User: The target is the DcrB-related protein from Serratia fonticola.

Target sequence: MYVINEGTLEMPENWQDETMNALIAQDNSGLNIVITRLTLPFATDREAFYQQTISQFRDNLKKYQENDYRVISLADEPAHLLDYRWQSPEGRIDQVAVMQIRGNQLITFTLSSSKGMSAGQKERMLAYILTFKPHAQDPITENQR

Starting minibinder: SLMDKLYERLDKIIESFEKDGIYITSDKKTAMISVMQQYLIVFQRMSPEEQERRIRKEAEKLLR

Folding the sequences together gives this model.
């Protein structure tokens, strides 16, 4: 059974779910939250995957400026928080990414603004992200590719 | 850089939508950029053709 915002439906076997979520503030703040899911490659060292992901940001984002990097608790498990800004082709973007590997997926909550983020905005929006409550996980699924 | 190359492709896709009268708001463009950014580790292992397909797919999700 497959669940969407509007309800549930049956799905065939061997279909890949490519869902991402984009939540856009309607108050002219420029805030959005994007939730992405990446399947880890087979036999991937989880800590290496976190560091490789972060290295891609540091290496490829124009004028990258990191404000903070820490491991935090998200749903009673470690998560990696990266607070930074960079120059996108559409202008300066301020971001806070909260990354957590669960099973065989890297789940990332990315808070972004094109209009800057105050410390208060970051704190308030991070508090919403920290309400995340995952479903029960099957440890065996982390090996699927 | 890889992100510059990915954005160049996204920009062409956005231009094609706008040429057809489909305007993409600044907020949606930022979300598209965030998605591409979060997928950098995957994109580095893709061929240019695979990258193009994935970028178009992700951009189309945000037009719905």
């Amino acid at each position: 059974m497959y669940v969407i915002n509007e309800g549930t439906l049956e799905m065939p076997e061997n279909w890949q779910d490519e869902t991402m979520n984009a939540l856009i503030a309607q108050d002219n703040s420029g805030l959005n939250i994007v939730i992405t899911r990446l399947t880890l490659p087979f036999a991937t060292d989880r800590e290496a995957f976190y560091q490789q992901t972060i290295s891609q940001f540091r290496d490829n984002l124009k004028k990258y400026q990191e404000n903070d990097y820490r491991v935090i608790s998200l749903a009673d498990e470690p998560a990696h928080l990266l607070d930074y800004r960079w120059q996108s082709p559409e202008g300066r973007i301020d971001q806070v990414a909260v990354m957590q590997i669960r099973g065989n997926q890297l789940i990332t909550f990315t808070l972004s603004s094109s209009k800057g983020m105050s410390a208060g905005q970051k704190e308030r929006m991070l508090a919403y992200i920290l309400t995340f409550k995952p479903h029960a996980q099957d440890p065996i699924t982390e090996n699927q590719r | 850089s890889l992100m510059d190359k990915l954005y160049e492709r996204l920009d062409k896709i956005i231009e094609s939508f706008e040429k057809d009268g489909i305007y993409i708001t600044s907020d949606k463009k930022t979300a598209m950029i965030s998605v591409m950014q979060q997928y950098l580790i995957v994109f580095q292992r893709m061929s240019p053709e695979e990258q193009e397909r994935r970028i178009r797919k992700e951009a189309e999700k945000l037009l719905r």

Reply: All structures and outcomes here are computed predictions, and none has been tested by experiment.

User: With the starting binder as the template, does binding go down after p.Tyr7Phe + p.Lys29Arg + p.Ile41Val?

Reply: Yes, predicted binding goes down, and the variant has no reliable placement on the target. The binder's Phe7 lacks the hydroxyl with which Tyr7 hydrogen-bonds to target Glu90, a residue that Lys29 only grazes. Valine shortens Ile41, which rests against Phe49 and Gln52 in a target helix. Either loss could matter.

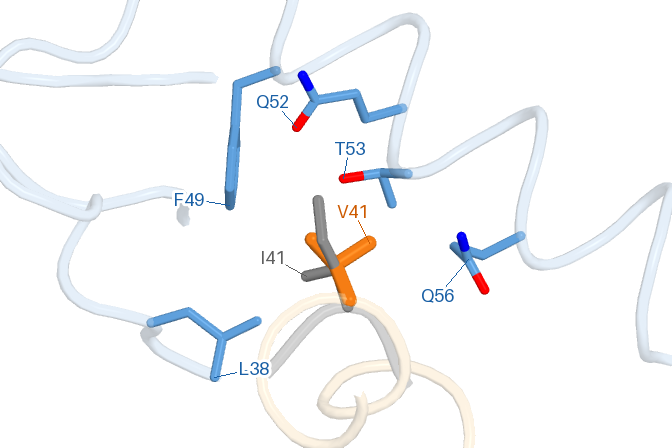
The p.Ile41Val edit near target Phe49 and Gln52, with the old side chain gray, the new one orange and target residues blue. Dashes in these pictures mark polar contacts in a single prediction; only those that persist from model to model count as bonds in the text.

User: What happens to binding with p.Asp27Glu + p.Lys28Leu + p.Tyr39His?

Reply: It likely goes down, and the binding mode becomes uncertain. In the binder's second helix, Asp27 touches target Ile24 and Lys28 brushes it, while Tyr39 covers target Thr36 and Leu38. The smaller, more polar histidine may cover that strand less well.

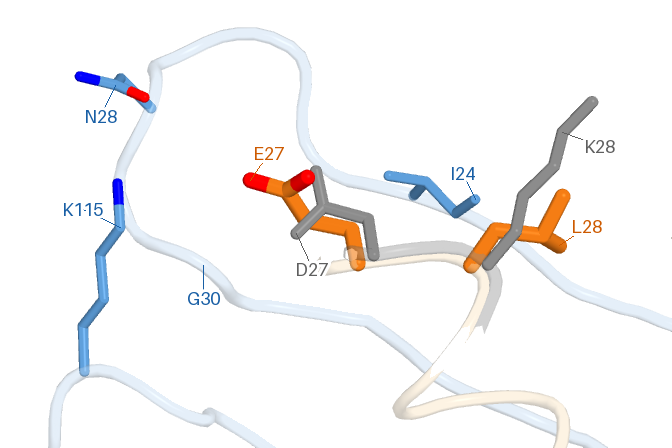
The p.Asp27Glu + p.Lys28Leu edits near target Ile24.

User: Is p.Tyr7Ser + p.Lys28Gly + p.Lys61Ile expected to increase affinity?

Reply: No, a decrease is expected, with no dependable docked structure. Serine removes the binder's ring from target Pro89 and Glu90, and isoleucine cannot make the side-chain hydrogen bond from Lys61 to the backbone of target Glu18. Glycine may also loosen the second helix.

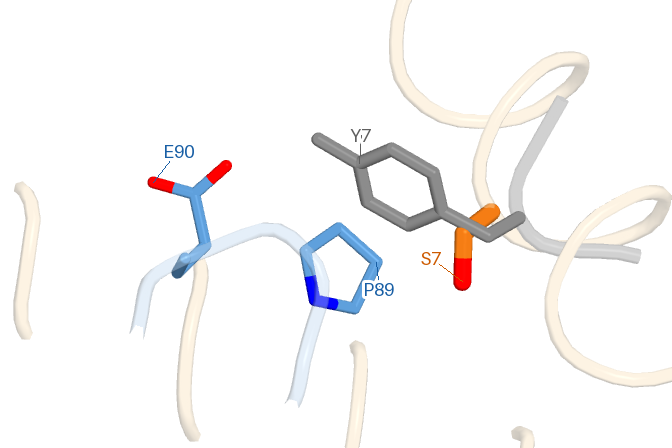
The p.Tyr7Ser edit beside target Pro89 and Glu90.

User: How does p.Tyr7Met + p.Val35Arg + p.Lys57Glu rank against the template?

Reply: Far below it in predicted binding, without a settled pose. Besides losing the Tyr7 hydroxyl, the binder puts a charge where Val35 meets the nonpolar target Met20. It also swaps Lys57, which forms a salt bridge with target Glu18, for an acid that could repel it.

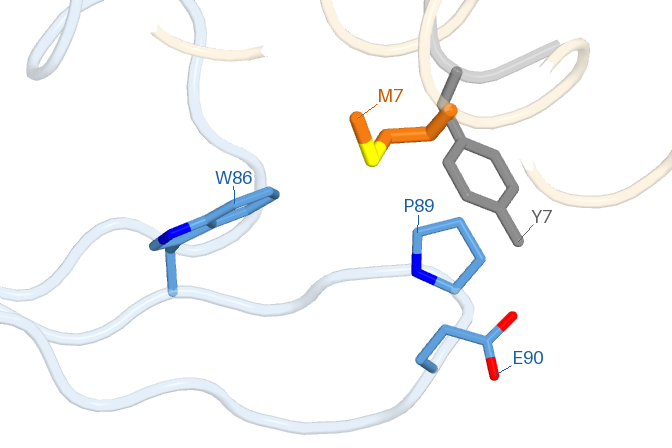
The p.Tyr7Met edit near target Trp86, Pro89 and Glu90.

User: After p.Tyr7Arg + p.Lys28Arg + p.Thr30Ile, does binding go down?

Reply: Yes, it is predicted to fall sharply. Arginine could in principle pair with target Glu90 in place of the Tyr7 hydrogen bond, but no credible complex emerges. The binder's Lys28 and Thr30 have only glancing contacts, so the old interface does little to explain a drop this large.

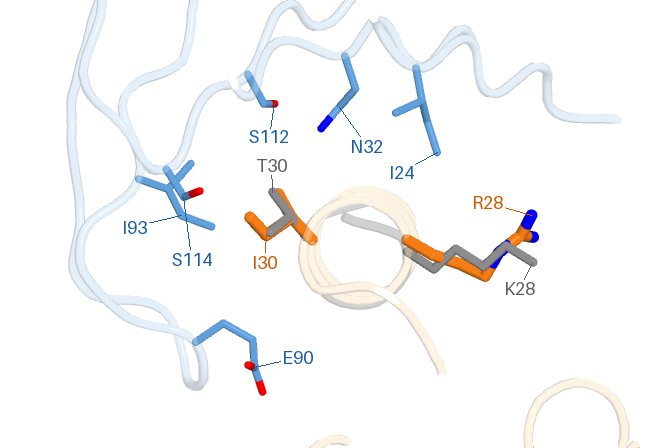
The p.Thr30Ile + p.Lys28Arg edits near target Ile24, Asn32 and Ile93.

User: What happens to binding with p.Ser1Glu + p.Tyr39Gln + p.Glu58Arg?

Reply: It likely goes down, leaving the binder's position unresolved. Arg58 removes an acid from beside target Glu18, which looks helpful. However, the variant also replaces Ser1, which hydrogen-bonds to the backbone of target Asn60, and takes the Tyr39 ring off target Thr36 and Leu38. Those costs may dominate.

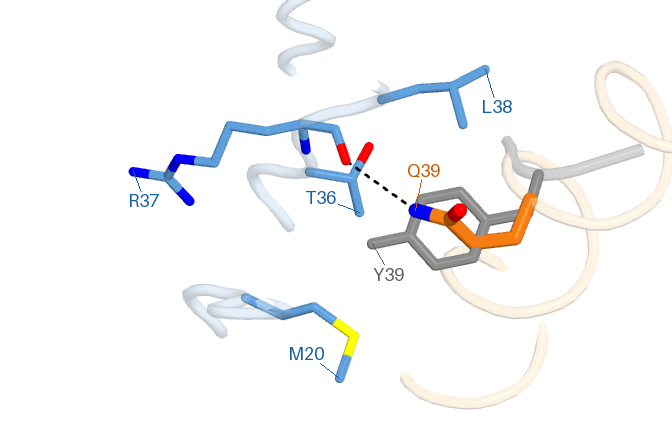
The p.Tyr39Gln edit beside target Thr36, Arg37 and Leu38.

User: Is p.Tyr7Ala + p.Val42Ile expected to increase affinity?

Reply: No, little change is expected, and the template stays. The binder's Ala7 still touches target Pro89 but loses Glu90, and Ile42 meets target Leu38 as valine does. Binder Ile33 gains contact with Pro89, and Ile41 with target Gln56. The Tyr7 hydrogen bond thus looks dispensable, so the earlier drops may owe more to the accompanying edits.

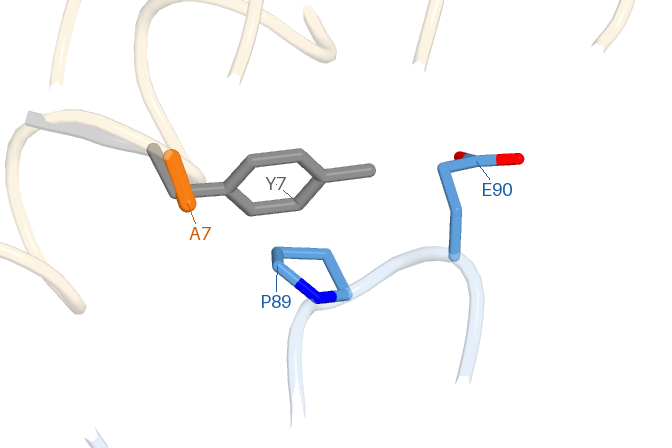
The p.Tyr7Ala edit beside target Pro89 and Glu90.

User: Where does p.Ile41Leu + p.Arg45Pro + p.Arg54Val rank against the template?

Reply: Below it in predicted binding, with no trustworthy pose. Leucine reshapes the binder side chain facing target Phe49 and Gln52, and valine cannot keep the salt bridge from Arg54 to target Glu18. Arg45 has no lasting target contact, but proline could distort its helix.

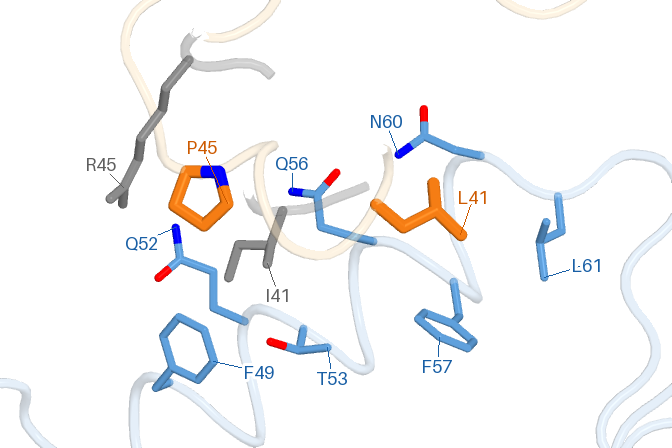
The p.Ile41Leu + p.Arg45Pro edits near target Phe49, Gln52 and Gln56.

User: Does binding go down after p.Tyr7Phe + p.Asp27Gly + p.Gln38Arg?

Reply: Yes, a steep drop is predicted, and the binder finds no convincing fit. Its Gln38 lies against target Thr36 and hydrogen-bonds to Thr110, a spot where a long, charged arginine may be hard to bury. The variant also sheds the Tyr7 hydroxyl and the Asp27 side chain that touches target Ile24.

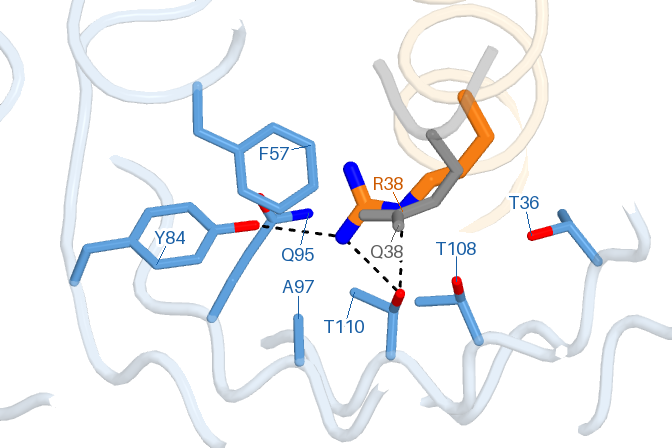
The p.Gln38Arg edit among target Thr36, Phe57, Thr108 and Thr110.

User: What happens to binding with p.Leu2Phe + p.Thr30Ile + p.Ala31Met?

Reply: It likely goes up, and this variant becomes the template. The binder's Ala31 hardly reaches target Asn32 and Val34, whereas Met31 spreads across Ala22, Ile24, Asn32 and Val34. Filling this largely nonpolar strand surface is the most plausible gain, though no variant isolates it. Binder Ile30 makes only light contacts, Phe2 loses the backbone hydrogen bond to target Asn60, and Tyr7 leaves target Glu90, as does the like-charged Asp11.

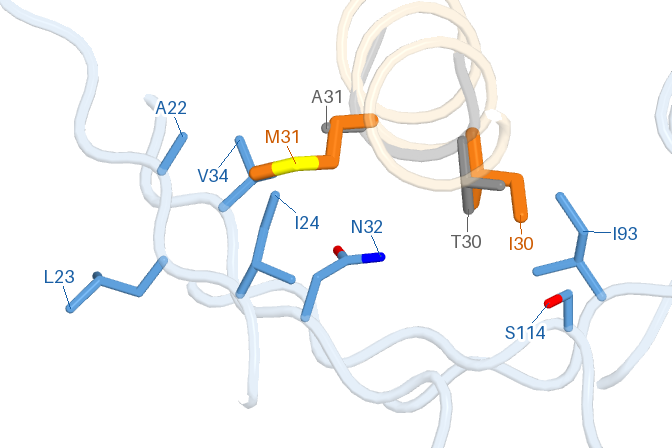
The p.Ala31Met + p.Thr30Ile edits near target Ala22, Ile24, Asn32 and Val34.

User: Is p.Phe43Tyr + p.Lys61Gln expected to increase affinity?

Reply: Yes, an increase is expected, and both edits carry forward. Neither side chain at binder position 43 holds a steady target contact. Gln61 keeps target Met20 but gives up lysine's salt bridge and hydrogen bond to Glu18. Meanwhile, binder Tyr39 gains a hydrogen bond to the backbone of target Arg37, and Glu58 trades its unfavorable closeness to Glu18 for contact with Met20. The benefit may come from these indirect adjustments.

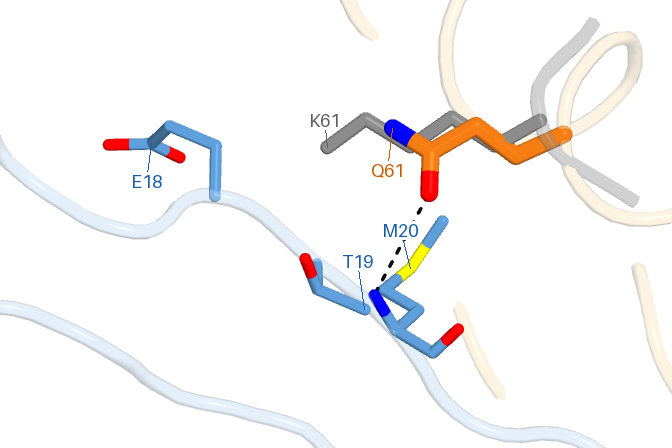
The p.Lys61Gln edit beside target Glu18, Thr19 and Met20.

User: How does p.Lys28Asn + p.Lys29His + p.Ile41Thr rank against the template?

Reply: Far below it in predicted binding, with no reliable placement. Threonine is smaller and more polar than the binder's Ile41, probably a poor match for the patch at target Phe49, Gln52 and Gln56. The variant also replaces Lys29, now resting on target Glu90, and the more peripheral Lys28.

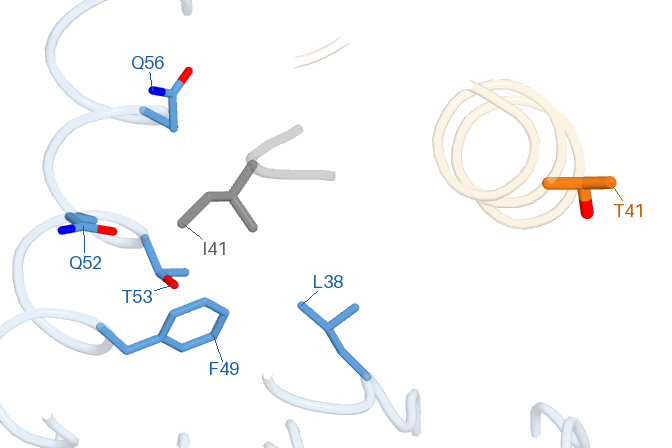
The p.Ile41Thr edit near target Phe49, Gln52 and Gln56, with the variant overlaid on the template's pose.

User: After p.Tyr7Ala + p.Ser34Thr + p.Gln38Met, does binding go down?

Reply: No, it is predicted to go up instead, making this the template. The binder's Met38 gives up glutamine's hydrogen bond to target Thr110 but nestles among Thr36, Phe57, Thr108 and Thr110. Binder Thr34 keeps serine's hydrogen bond to target Gln95 and adds contact with target Val34 and Thr110, while Ala7 still touches target Pro89. Fuller nonpolar packing plausibly outweighs the lost polar contacts, including the salt bridge from binder Lys57 to target Glu18.

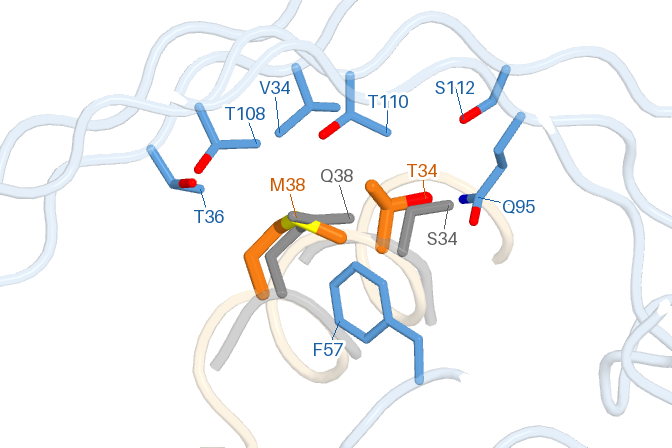
The p.Gln38Met + p.Ser34Thr edits among target Val34, Thr36, Phe57, Gln95 and Thr110.

User: What happens to binding with p.Lys29Arg + p.Gln61Arg?

Reply: It likely goes down a long way, and the pose becomes uncertain. The binder's Lys29 lies against target Glu90, and Gln61 against target Met20. Both arginines would have an acid nearby, so charge does not explain the drop. Their bulk may be the difficulty.

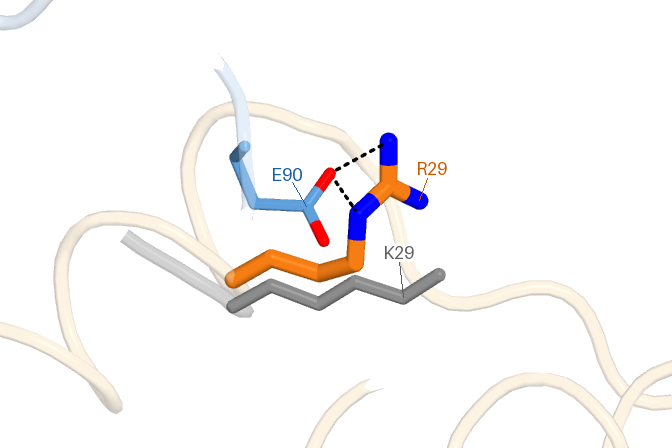
The p.Lys29Arg edit beside target Glu90.

User: Is p.Asp4Met + p.Met31Ile + p.Leu40Phe expected to increase affinity?

Reply: No, a large decrease is expected. The binder's Ile31 touches target Ala22, Ile24 and Val34 but loses Asn32, and Phe40 loses leucine's contact with target Gln56. Met4 gains target Lys62, yet binder Met3 leaves target Trp86, Gln37 leaves Phe57, and Ser1 loses its hydrogen bond to Asn60. The new shapes may seat the binder less well, despite a new salt bridge from Lys29 to target Glu90.

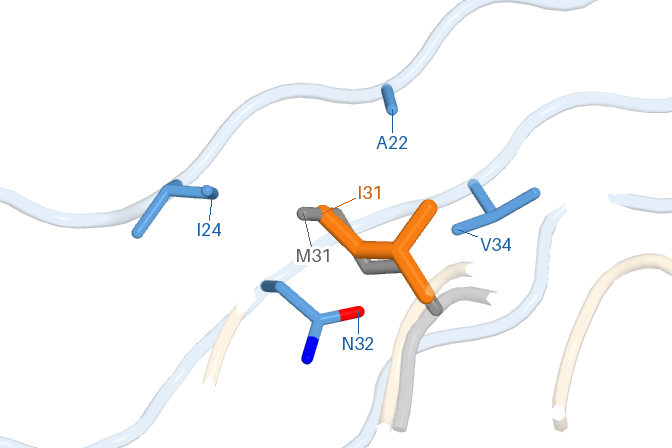
The p.Met31Ile edit against target Ala22, Ile24, Asn32 and Val34.

User: Where does p.Gln44Pro + p.Gln61Arg rank against the template?

Reply: Below it in predicted binding. Proline removes the hydrogen bond from binder Gln44 to target Gln56 and may bend the helix. Arg61 hydrogen-bonds to the backbone of target Met20 in place of glutamine's packing. The whole binder shifts, with Phe2 taking over target Asn60 and Leu61 from Met3.

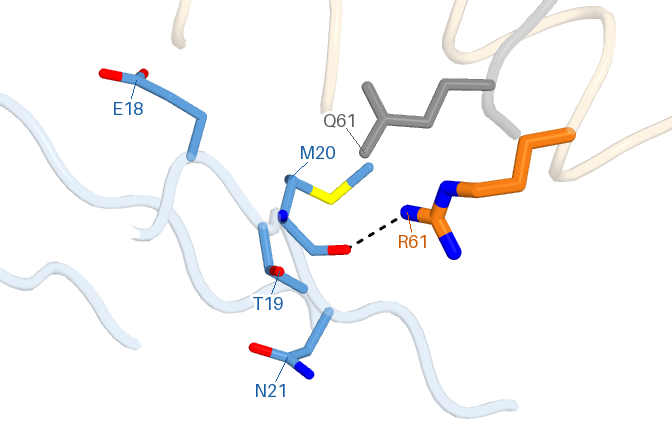
The p.Gln61Arg edit near target Glu18, Met20 and Asn21.

User: Does binding go down after p.Ile13Gly + p.Lys29Arg + p.Gln61Arg?

Reply: Yes, a large fall is predicted, with no dependable complex. The binder's Ile13 has no regular target contact, though glycine could weaken the first helix. The arginine pair, facing target Glu90 and Met20, already fares badly without that edit.

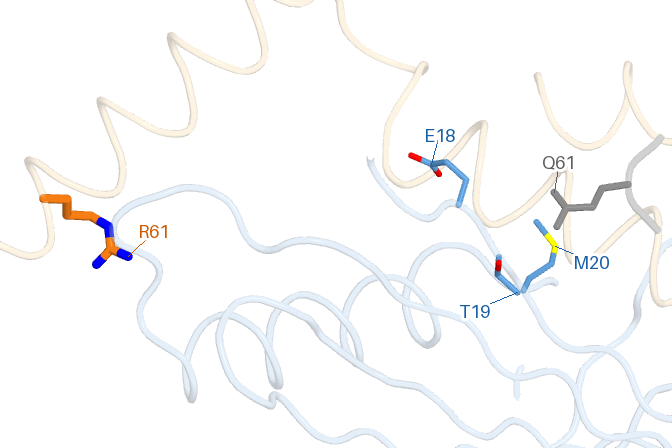
The p.Gln61Arg edit near target Glu18 and Met20, with the variant overlaid on the template's pose.

User: What happens to binding with p.Lys29Arg + p.Ala59Leu + p.Gln61Arg?

Reply: It likely drops steeply. The binder's Arg29 adds a salt bridge to target Glu90, and Arg61 keeps target Met20 while hydrogen-bonding to the Glu18 backbone. Position 59 stays clear of the target with either side chain. These contacts look favorable and do not explain the result.

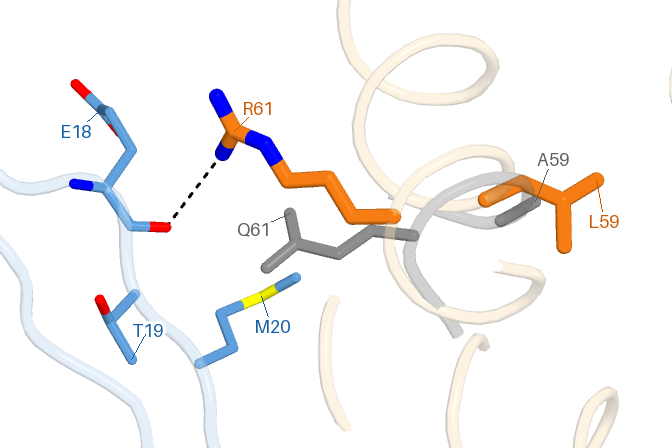
The p.Gln61Arg + p.Ala59Leu edits, shown with target Glu18, Thr19 and Met20.

User: Is p.Arg54Glu + p.Glu58Ala + p.Gln61Arg expected to increase affinity?

Reply: No, a large decrease is expected, and the pose is unresolved. The binder's Glu58 and Gln61 both rest on target Met20, and changing them may uncover it. Arg54 has no steady contact in this template, but an acid there could repel target Glu18. Every variant with Arg61 ranks lower, although none tests it alone.

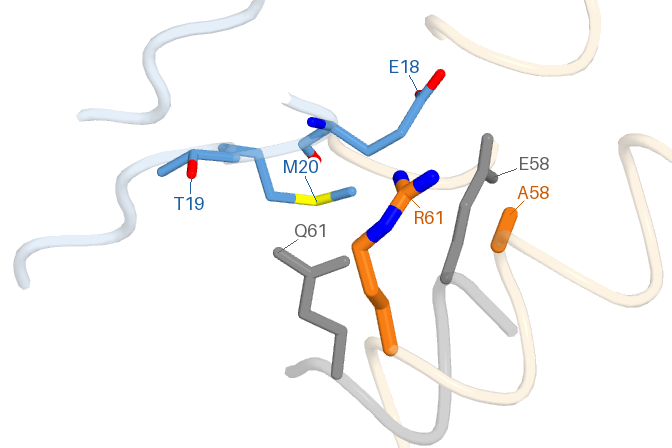
The p.Gln61Arg + p.Glu58Ala edits near target Glu18 and Met20, with the variant overlaid on the template's pose.

User: Which design is best overall?

Reply: The current template, which carries p.Leu2Phe + p.Tyr7Ala + p.Thr30Ile + p.Ala31Met + p.Ser34Thr + p.Gln38Met + p.Phe43Tyr + p.Lys61Gln. It ranks far above the start in predicted binding, and its interface is modelled with confidence.

Final sequence: SFMDKLAERLDKIIESFEKDGIYITSDKKIMMITVMQMYLIVYQRMSPEEQERRIRKEAEQLLR

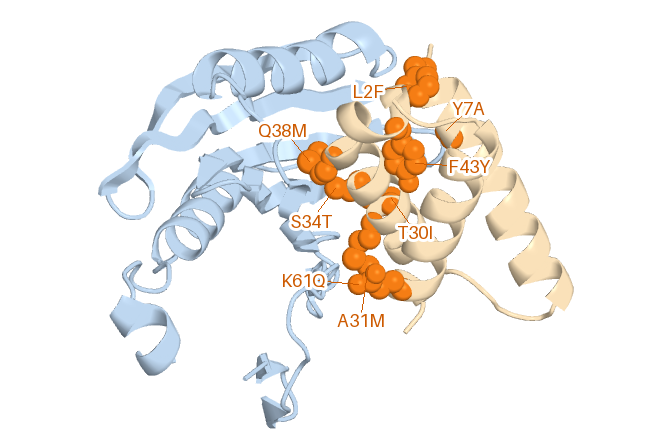
The final complex, with the target pale blue, the binder pale orange and side chains that differ from the start as orange spheres.

User: What does this target want from a binder?

Reply: The predictions favor close, mostly nonpolar packing along the binder's second helix, bearing in mind that the edits all come in groups. Flexible methionines suit position 31, over target Ala22, Asn32 and Val34, and position 38, between target Thr36, Phe57, Thr108 and Thr110. Isoleucine suits position 41, against target Phe49 and its helix, and position 33, against target Trp86 and Pro89. Nonpolar Met3, Val35 and Leu40 meet target Trp86, Met20 and Gln56, respectively.

The favored polar groups are neutral ones with a partner. Binder Thr34 hydrogen-bonds to target Gln95, Gln37 to Tyr84 and Gln95, and Gln44 to Gln56. The binder's Tyr39 both covers target Leu38 and bonds to the Arg37 backbone. At the edges, alanine suffices at binder position 7, and glutamine suits 61, beside target Met20.

The predictions disfavor variants that bring arginine to binder positions 29, 35, 38 or 61, replace Tyr39 or Ile41, or put glycine or proline into the helices. Extra salt bridges to target Glu18 or Glu90 appear to count for less than a snug fit across the target's strands.